# Mutating a nanobody against the ribonuclease VapC

The target is ribonuclease VapC from Actinomycetes, or possibly one domain of it: MIALDASVLIAVLRSADPHHDAALGVFERDDEFVAHTLTLAEVLTGAVRTGQDQELVDLFTRLGIQELGRLENEALRLARLRAETPLKLPDCCVLLAAESQLAALATFDARLAATAAGRGVSVIGG

The starting nanobody, numbered sequentially along its chain: EVQLVESGGGLVQAGGSLRLSCVASGINVRHHVMAWYRQPPGNERDWVATILASFIAYADSVKGRFTVSRDNAKNTLYLQMNSLEPEDTATYYCWDYNNNIWGQGTLVTVSS

A model of the two together, with the target as the first chain:
Amino acid sequence: MIALDASVLIAVLRSADPHHDAALGVFERDDEFVAHTLTLAEVLTGAVRTGQDQELVDLFTRLGIQELGRLENEALRLARLRAETPLKLPDCCVLLAAESQLAALATFDARLAATAAGRGVSVIGG
Amino acid sequence: EVQLVESGGGLVQAGGSLRLSCVASGINVRHHVMAWYRQPPGNERDWVATILASFIAYADSVKGRFTVSRDNAKNTLYLQMNSLEPEDTATYYCWDYNNNIWGQGTLVTVSS
Repeated sequence: MIALDASVLIAVLRSADPHHDAALGVFERDDEFVAHTLTLAEVLTGAVRTGQDQELVDLFTRLGIQELGRLENEALRLARLRAETPLKLPDCCVLLAAESQLAALATFDARLAATAAGRGVSVIGG
Repeated sequence: EVQLVESGGGLVQAGGSLRLSCVASGINVRHHVMAWYRQPPGNERDWVATILASFIAYADSVKGRFTVSRDNAKNTLYLQMNSLEPEDTATYYCWDYNNNIWGQGTLVTVSS
């Protein structure tokens, strides 16, 4: 199982993104994908502005991306991550998704990658 | 300028086969989310299939009968349609999600 950061989802959808080929590689893995609700909302914001929001929702479903909804004690778990790491809350949501699902974490954000690795999470991208 | 040009539509008997082509210019189909849609006469466009890299998904109504493939050297997306049914009668469209660009469509008519 692979928990997805917004940077991976954005990069795969944009052929001009410098990480586009690496992002394609994440989705070519024979694996399951999960993303936190706030991560999906972050990516969907651009599609709403261009009127492609429903098409992007449909694509997430077809790619087999499971939305990770509210977790038990989520507010406290996010607060601990925010207090104990250099991460902002959006990245804490990604890390929480990875830790809670015992998943690898896919990201192109160096700070998130380093923080996740330091916490024993397998990182794809880096 | 991005352009998508579908071809290969026509009249076919039920149980027959057709291969549709979508030739792209101005993009590299390898790097885009590409899809096939169809619009039956008097109806809304229906999703048929999506391709992103090696990932391919199909609508339930076409699984096992339709196959999407890509020729990167020709910058062309294909839809192989087998075991055609009268319900498959539609104008078929190629779509580039990344640019939100549609082709002109190619008409497929399946006679009973």

Every structure and effect on binding here is a computational prediction, not a measurement.

## 1. Leu52→Phe + Phe55→Leu + Tyr97→Thr

Q: Does Leu52→Phe + Phe55→Leu + Tyr97→Thr improve the nanobody's predicted affinity?

A: No, it drops sharply. In the starting design, our first reference, CDR2's Leu52 and Phe55 cover target Val12, Arg62 and Leu63, while CDR3's Tyr97 nestles against target Leu13 and Leu56. The mutant has no reliable placement, so its contacts cannot explain the loss.

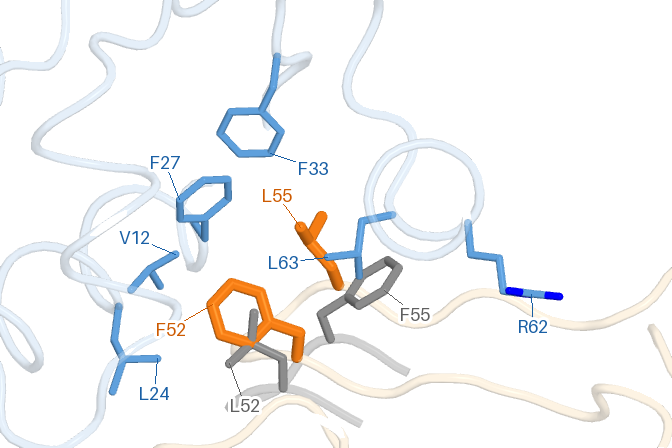
Leu52→Phe and Phe55→Leu near target Val12, Arg62 and Leu63, with old side chains gray, new ones orange and target residues blue. Only one of the repeated predictions is pictured each time, with dashes for its possible hydrogen bonds; the discussion ignores those that don't recur across predictions.

## 2. Leu52→Pro + Ser54→Asp + Tyr97→Arg

Q: How does Leu52→Pro + Ser54→Asp + Tyr97→Arg compare with the reference?

A: It is predicted to fall far short, and its position on the target is uncertain. Proline may distort CDR2, aspartate puts an acid near target Glu28, and arginine brings charge to a leucine-rich patch. Any could be responsible.

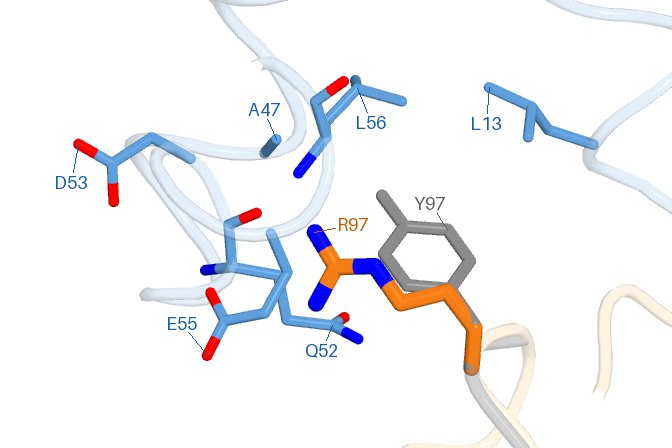
Tyr97→Arg, overlaid on the reference's pose, near target Leu13, Gln52, Glu55 and Leu56.

## 3. Ala53→Phe + Asn100→Leu

Q: Does binding get worse or better with Ala53→Phe + Asn100→Leu?

A: Much worse, the prediction says, with no dependable binding geometry. CDR2's Ala53 sits against target Leu24 and Glu28, where a ring may be too bulky. CDR3's Asn100, which touches target Gln52, also loses its polar group.

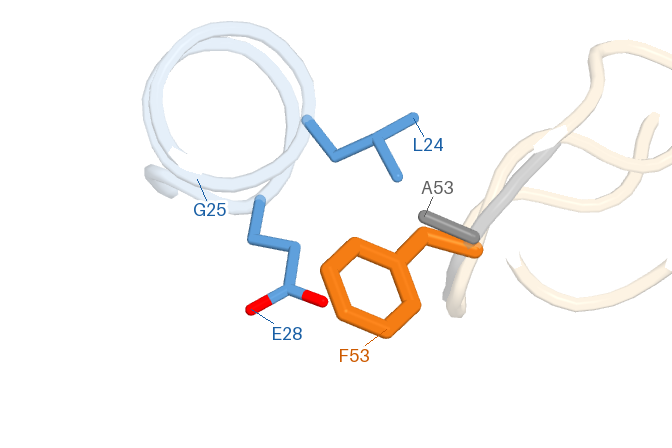
Ala53→Phe beside target Leu24, Gly25 and Glu28.

## 4. Phe55→Ser + Tyr97→Phe + Asn98→Asp

Q: Would Phe55→Ser + Tyr97→Phe + Asn98→Asp be a gain or a loss?

A: Neither, as modelled. Ser55 trades packing against target Arg62 and Leu63 for a hydrogen bond to the target's Phe27 backbone. Phe97 keeps hydrophobic contacts but loses the bond to target Gln52. Asp98 leaves the target's Leu13 backbone for a salt bridge with Arg14 and hydrogen bonds to Ser15. Gains and losses may cancel.

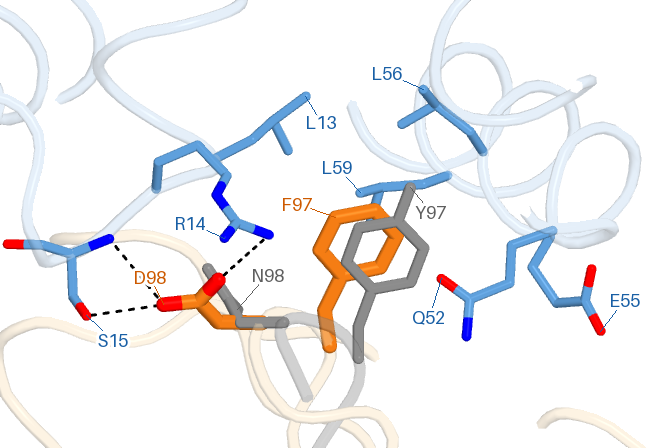
Tyr97→Phe and Asn98→Asp near target Leu13, Arg14, Ser15 and Leu56.

## 5. His31→Arg + Ala53→Val + Ala57→Ser

Q: How does His31→Arg + Ala53→Val + Ala57→Ser affect the binder?

A: It is predicted to outperform the reference by a wide margin, and replaces it. In CDR1, His31 hydrogen-bonds to target His20 and Asp21. The longer, positive Arg31 forms a salt bridge with Asp21 and also reaches target Leu24 and the Ser15 backbone. Val53 extends alanine's packing to target Phe27, and Ser57's hydroxyl bonds to the target's Arg62 backbone. All three plausibly contribute.

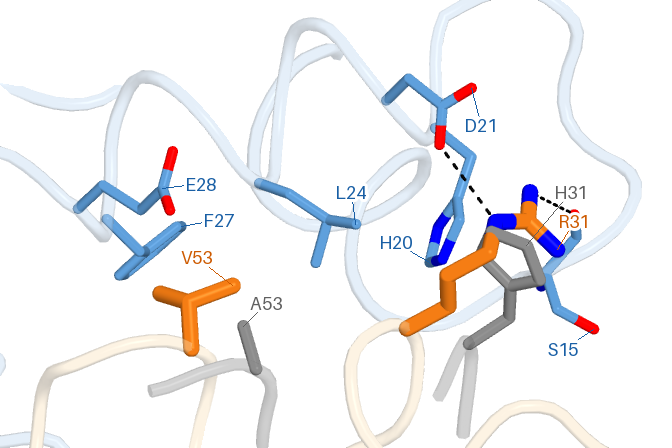
His31→Arg and Ala53→Val against target Asp21, Leu24, Phe27 and Glu28.

## 6. Arg30→Tyr + Asn98→Glu

Q: Does Arg30→Tyr + Asn98→Glu improve predicted binding?

A: Yes, and both mutations carry forward. CDR1's Arg30 by now only grazes target Leu24, whereas Tyr30 hydrogen-bonds to target Glu28. Glu98 gives up asparagine's bond to the target's Leu13 backbone, lying instead along Arg14 and bonding to Ser15. An acid seems well suited beside that arginine.

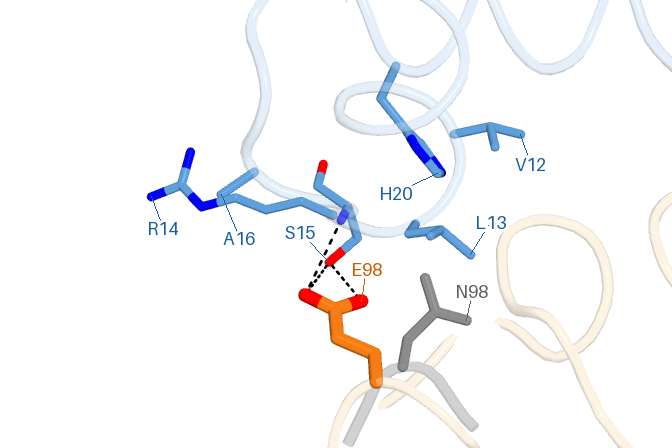
Asn98→Glu beside target Leu13, Arg14 and Ser15.

## 7. Tyr30→Arg + Ser54→Lys + Phe55→Arg

Q: Does Tyr30→Arg + Ser54→Lys + Phe55→Arg raise the expected affinity?

A: Yes, making this the new reference. Arg30 returns, now with a salt bridge to target Glu28, while Lys54, like serine, makes little contact. Phe55 rests on target Leu63, but Arg55 lies against target Phe27 and Phe33 and hydrogen-bonds to the backbone of Phe27, Arg29 and Asp31. Added positive charge probably suits this acidic stretch.

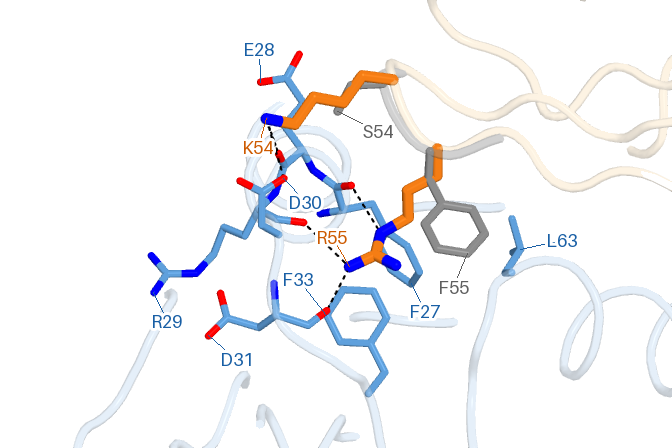
Phe55→Arg and Ser54→Lys near target Phe27, Glu28, Arg29, Asp31 and Phe33.

## 8. Arg31→Asn + Val53→Ile + Asn100→Ser

Q: Where does Arg31→Asn + Val53→Ile + Asn100→Ser stand against the reference?

A: It falls short in predicted affinity. Short, neutral Asn31 loses the salt bridge to target Asp21 and the bond to Ser15. Ile53, though larger than valine, no longer meets target Phe27. Ser100's new hydrogen bond to target Gln52 apparently cannot compensate.

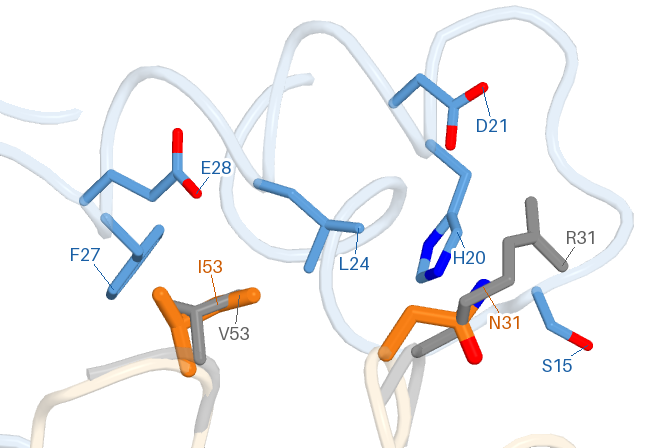
Arg31→Asn and Val53→Ile near target Ser15, Asp21, Leu24 and Phe27.

## 9. Asn28→Asp + Val29→Ile + Tyr97→His

Q: Is binding worse or better with Asn28→Asp + Val29→Ile + Tyr97→His?

A: Most likely neither, by the prediction. CDR1 positions 28 and 29 have no lasting target contact before or after. His97 loses tyrosine's contact with target Leu13 but stays against Leu59, so a smaller ring appears sufficient.

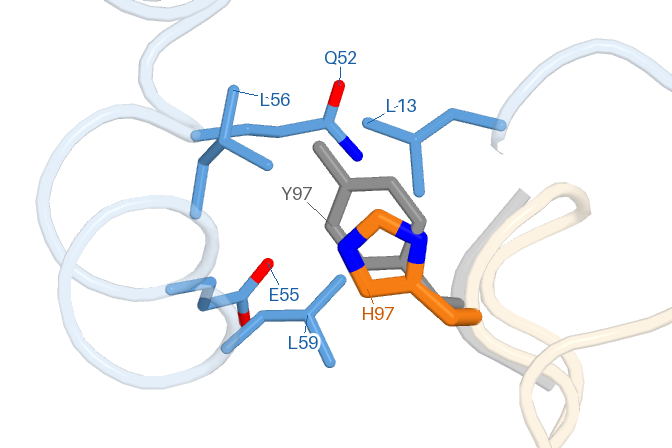
Tyr97→His near target Leu13 and Leu59.

## 10. Val53→Ala + Glu98→Thr

Q: Is Val53→Ala + Glu98→Thr a gain or a loss?

A: A predicted loss. Ala53 no longer reaches target Leu24. Thr98 lacks glutamate's charge and length, losing the contact with target Arg14 and the hydrogen bonds to Ser15. Either change could account for the decline.

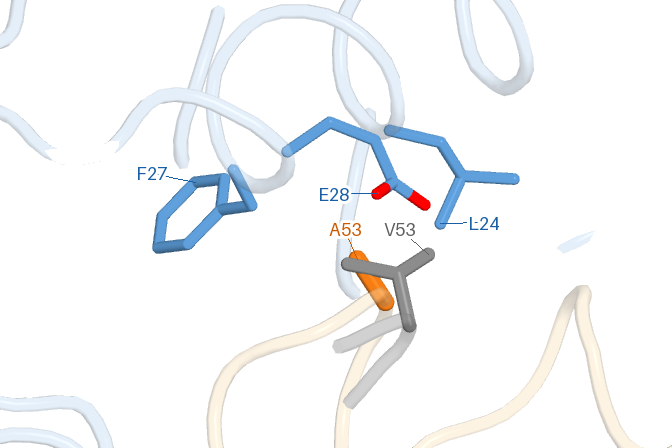
Val53→Ala beside target Leu24, Phe27 and Glu28.

## 11. Arg31→Phe + Arg55→Tyr + Asn100→Leu

Q: What does Arg31→Phe + Arg55→Tyr + Asn100→Leu do to the binder?

A: It is expected to underperform the reference badly. Phe31 keeps only its backbone bond to target His20. Tyr55 leans on target Glu28, abandoning arginine's backbone bonds and its contact with Phe27 and Phe33. Leu100 gains a backbone bond to target Gln52, but the rings seem poor substitutes for arginine's charged, hydrogen-bonding tip.

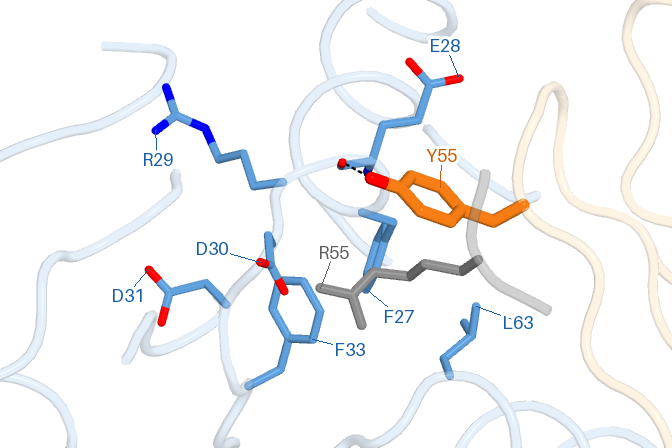
Arg55→Tyr near target Phe27, Glu28 and Phe33.

## 12. Arg55→Gly + Ser57→Arg + Glu98→Lys

Q: Does Arg55→Gly + Ser57→Arg + Glu98→Lys improve binding?

A: No, predicted binding is far weaker, and no trustworthy complex emerges. Glycine removes the side chain that grips the target's Phe27 region. Arg57 and Lys98 put positive charge where the reference meets target Arg62 and Arg14, so repulsion is also plausible.

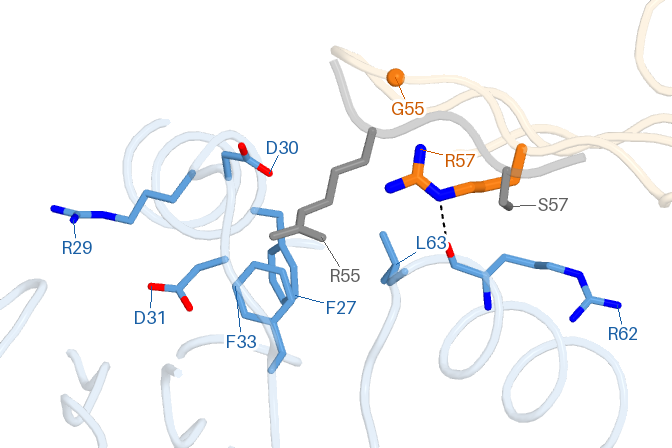
Arg55→Gly and Ser57→Arg near target Phe27, Phe33 and Arg62.

## 13. Val53→Asn + Arg55→Ile + Glu98→Gln

Q: Does affinity rise with Val53→Asn + Arg55→Ile + Glu98→Gln?

A: No, the computed affinity drops steeply. Asn53 hydrogen-bonds to target Glu28 but loses Phe27. Ile55 touches target Phe27 and Leu63, yet its side chain cannot hydrogen-bond. Neutral Gln98 shifts from target Arg14 and Ser15 to Leu13, suggesting that glutamate's length alone does not hold that site.

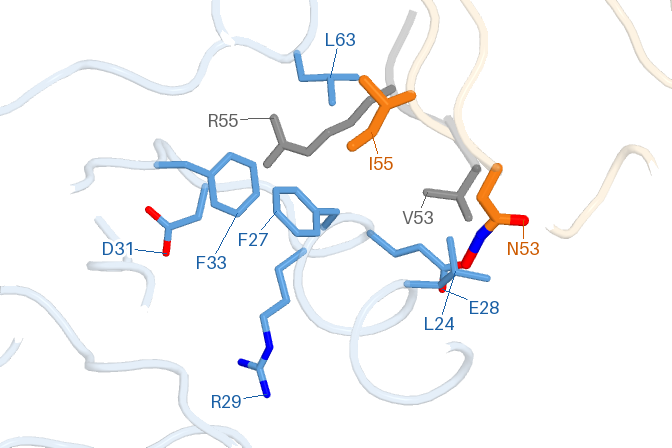
Arg55→Ile and Val53→Asn near target Leu24, Phe27, Glu28 and Leu63.

## 14. Val33→Leu + Glu98→Arg

Q: How does Val33→Leu + Glu98→Arg measure up to the reference?

A: It falls well short in the prediction. In CDR1, Leu33 keeps valine's contact with target Leu59 and adds Leu63. Arg98 loses the bonds to target Ser15 and lies against Arg14, another positive residue. That charge reversal is the likelier cause, though it is not tested alone.

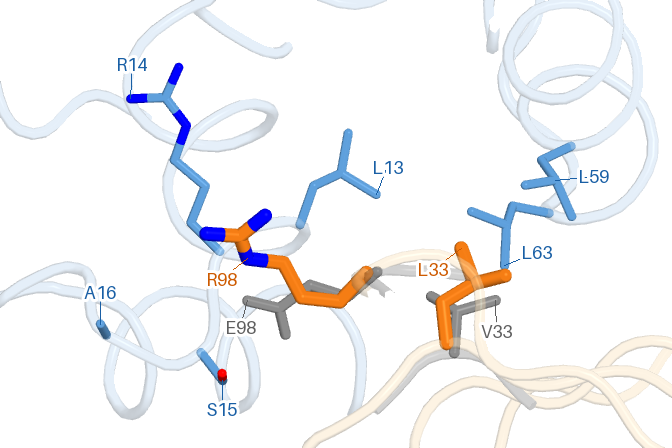
Glu98→Arg and Val33→Leu near target Arg14, Ser15, Leu59 and Leu63.

## 15. Arg30→Leu + Lys54→Arg + Asn100→Gln

Q: Does Arg30→Leu + Lys54→Arg + Asn100→Gln make binding worse or better?

A: Neither, according to the model. Leu30 forfeits the salt bridge to target Glu28, while Arg54 gains one with target Asp30 and bonds to the Glu28 backbone. The longer Gln100 hydrogen-bonds to target Gln52 and Glu55. These may offset one another, and the reference stays.

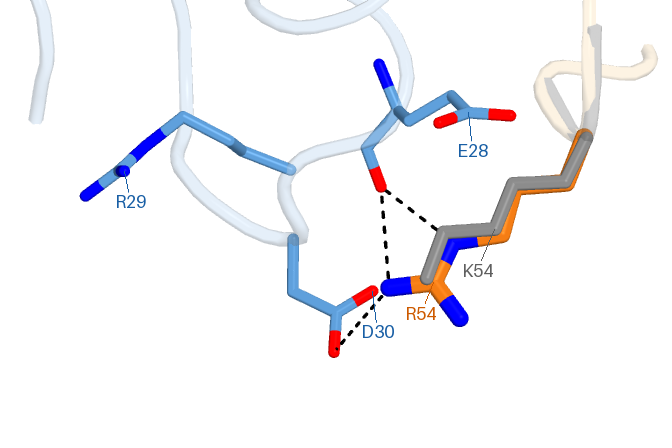
Lys54→Arg beside target Glu28, Arg29 and Asp30.

## 16. Arg31→Phe + Arg55→Gln

Q: Would Arg31→Phe + Arg55→Gln be a gain or a loss?

A: A loss, as computed. Phe31 touches target Leu24 but cannot pair with Asp21. Gln55 keeps arginine's contacts with target Phe27 and Phe33, losing the bonds to Arg29 and Asp31. This partial mimicry may explain a milder decline than in mutant 11, which also differs at position 100.

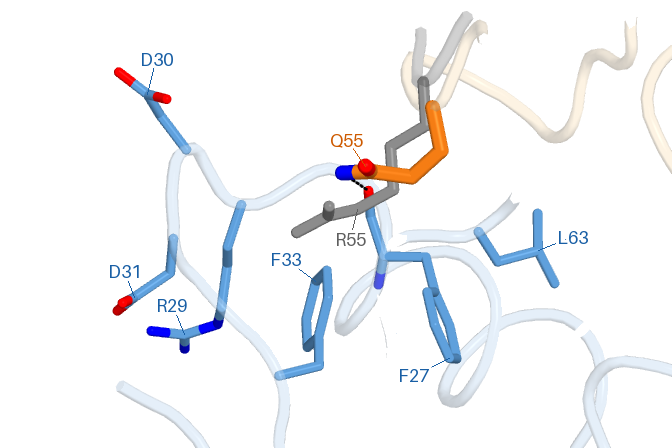
Arg55→Gln near target Phe27, Arg29, Asp31 and Phe33.

## 17. Leu52→Phe + Asn100→Lys

Q: How does the binder fare with Leu52→Phe + Asn100→Lys?

A: It is predicted to underperform the reference. Phe52 adds target Leu24 to leucine's contacts with Val12, Phe27 and Leu63, and Lys100 forms a salt bridge with target Glu55. The binder's Tyr97 trades target Leu13 for a hydrogen bond to Arg62. These contacts do not clearly explain the loss.

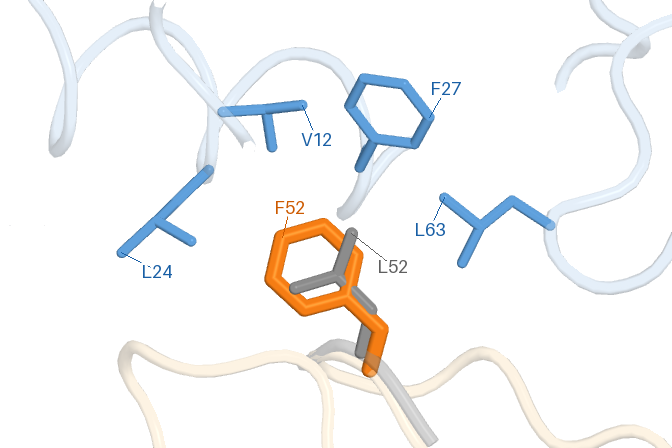
Leu52→Phe among target Val12, Leu24, Phe27 and Leu63.

## 18. His32→Asn + Glu98→Asp

Q: Does His32→Asn + Glu98→Asp improve predicted binding?

A: No, it is roughly neutral. CDR1's Asn32 only brushes target Ser15, where histidine rests more fully. Asp98 retains glutamate's charge, its contact with target Arg14 and its bonds to Ser15, suggesting that either acid serves.

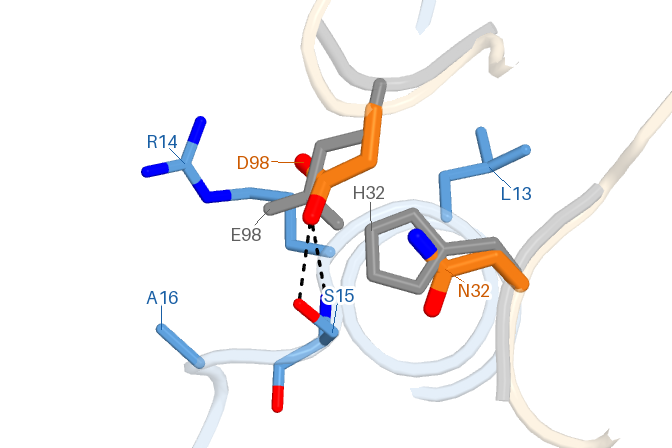
Glu98→Asp and His32→Asn beside target Arg14 and Ser15.

## 19. Arg55→Ser + Glu98→Arg

Q: Does Arg55→Ser + Glu98→Arg improve affinity for the target?

A: No, predicted affinity falls greatly. Ser55 loses arginine's backbone bonds and scarcely reaches target Phe27, which the binder's Val53 also releases. Arg98 gives up target Ser15 and sits close to the like charge of Arg14. Both changes probably hurt.

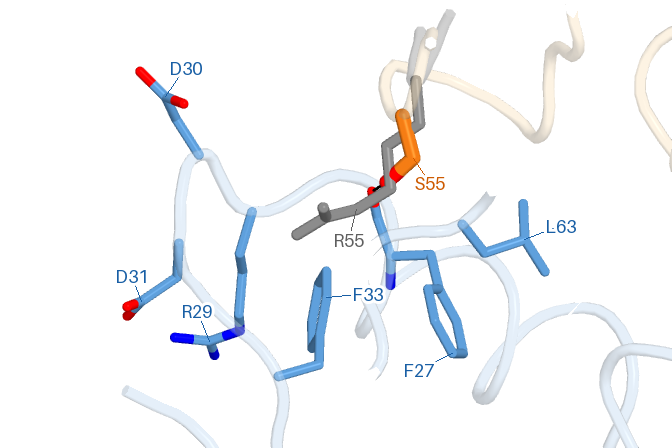
Arg55→Ser near target Phe27, Arg29, Asp31 and Phe33.

## What VapC wants from a binder

The best design is mutant 7: EVQLVESGGGLVQAGGSLRLSCVASGINVRRHVMAWYRQPPGNERDWVATILVKRISYADSVKGRFTVSRDNAKNTLYLQMNSLEPEDTATYYCWDYENNIWGQGTLVTVSS

It differs from the start by His31→Arg + Ala53→Val + Ser54→Lys + Phe55→Arg + Ala57→Ser + Asn98→Glu. Its interface is confidently modelled and its predicted binding is far better.

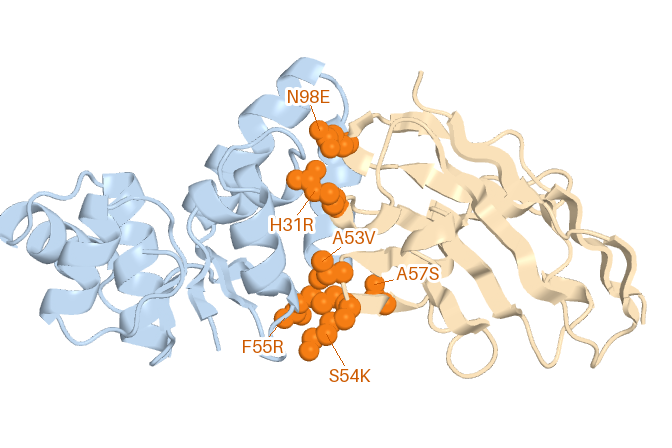
The final complex, with the target pale blue, the binder pale orange and side chains that differ from the start as orange spheres.

Because mutations always come in groups, single-position preferences are inferences. The predictions favor arginine at binder position 31, pairing with target Asp21, and at 55, lying against target Phe27 and Phe33 while bonding to the nearby backbone. At 98 they favor glutamate or aspartate, facing target Arg14 and Ser15.

Moderately sized hydrophobic residues, Leu52 and Val53, suit the target's Val12, Leu24, Phe27 and Leu63 surface. Binder Ser57 and framework residues Tyr37 and Trp47 hold target Arg62, while Val33 and a ring at 97 cover target Leu59. Binder positions 28, 29, 30, 32 and 54 look more forgiving.

The predictions argue against positive charge at 98, replacing Arg31 or Arg55, and bulky rings at 52 or 53. Extra contacts are no guarantee either: no mutant that gains a bond at position 100 is predicted to bind better.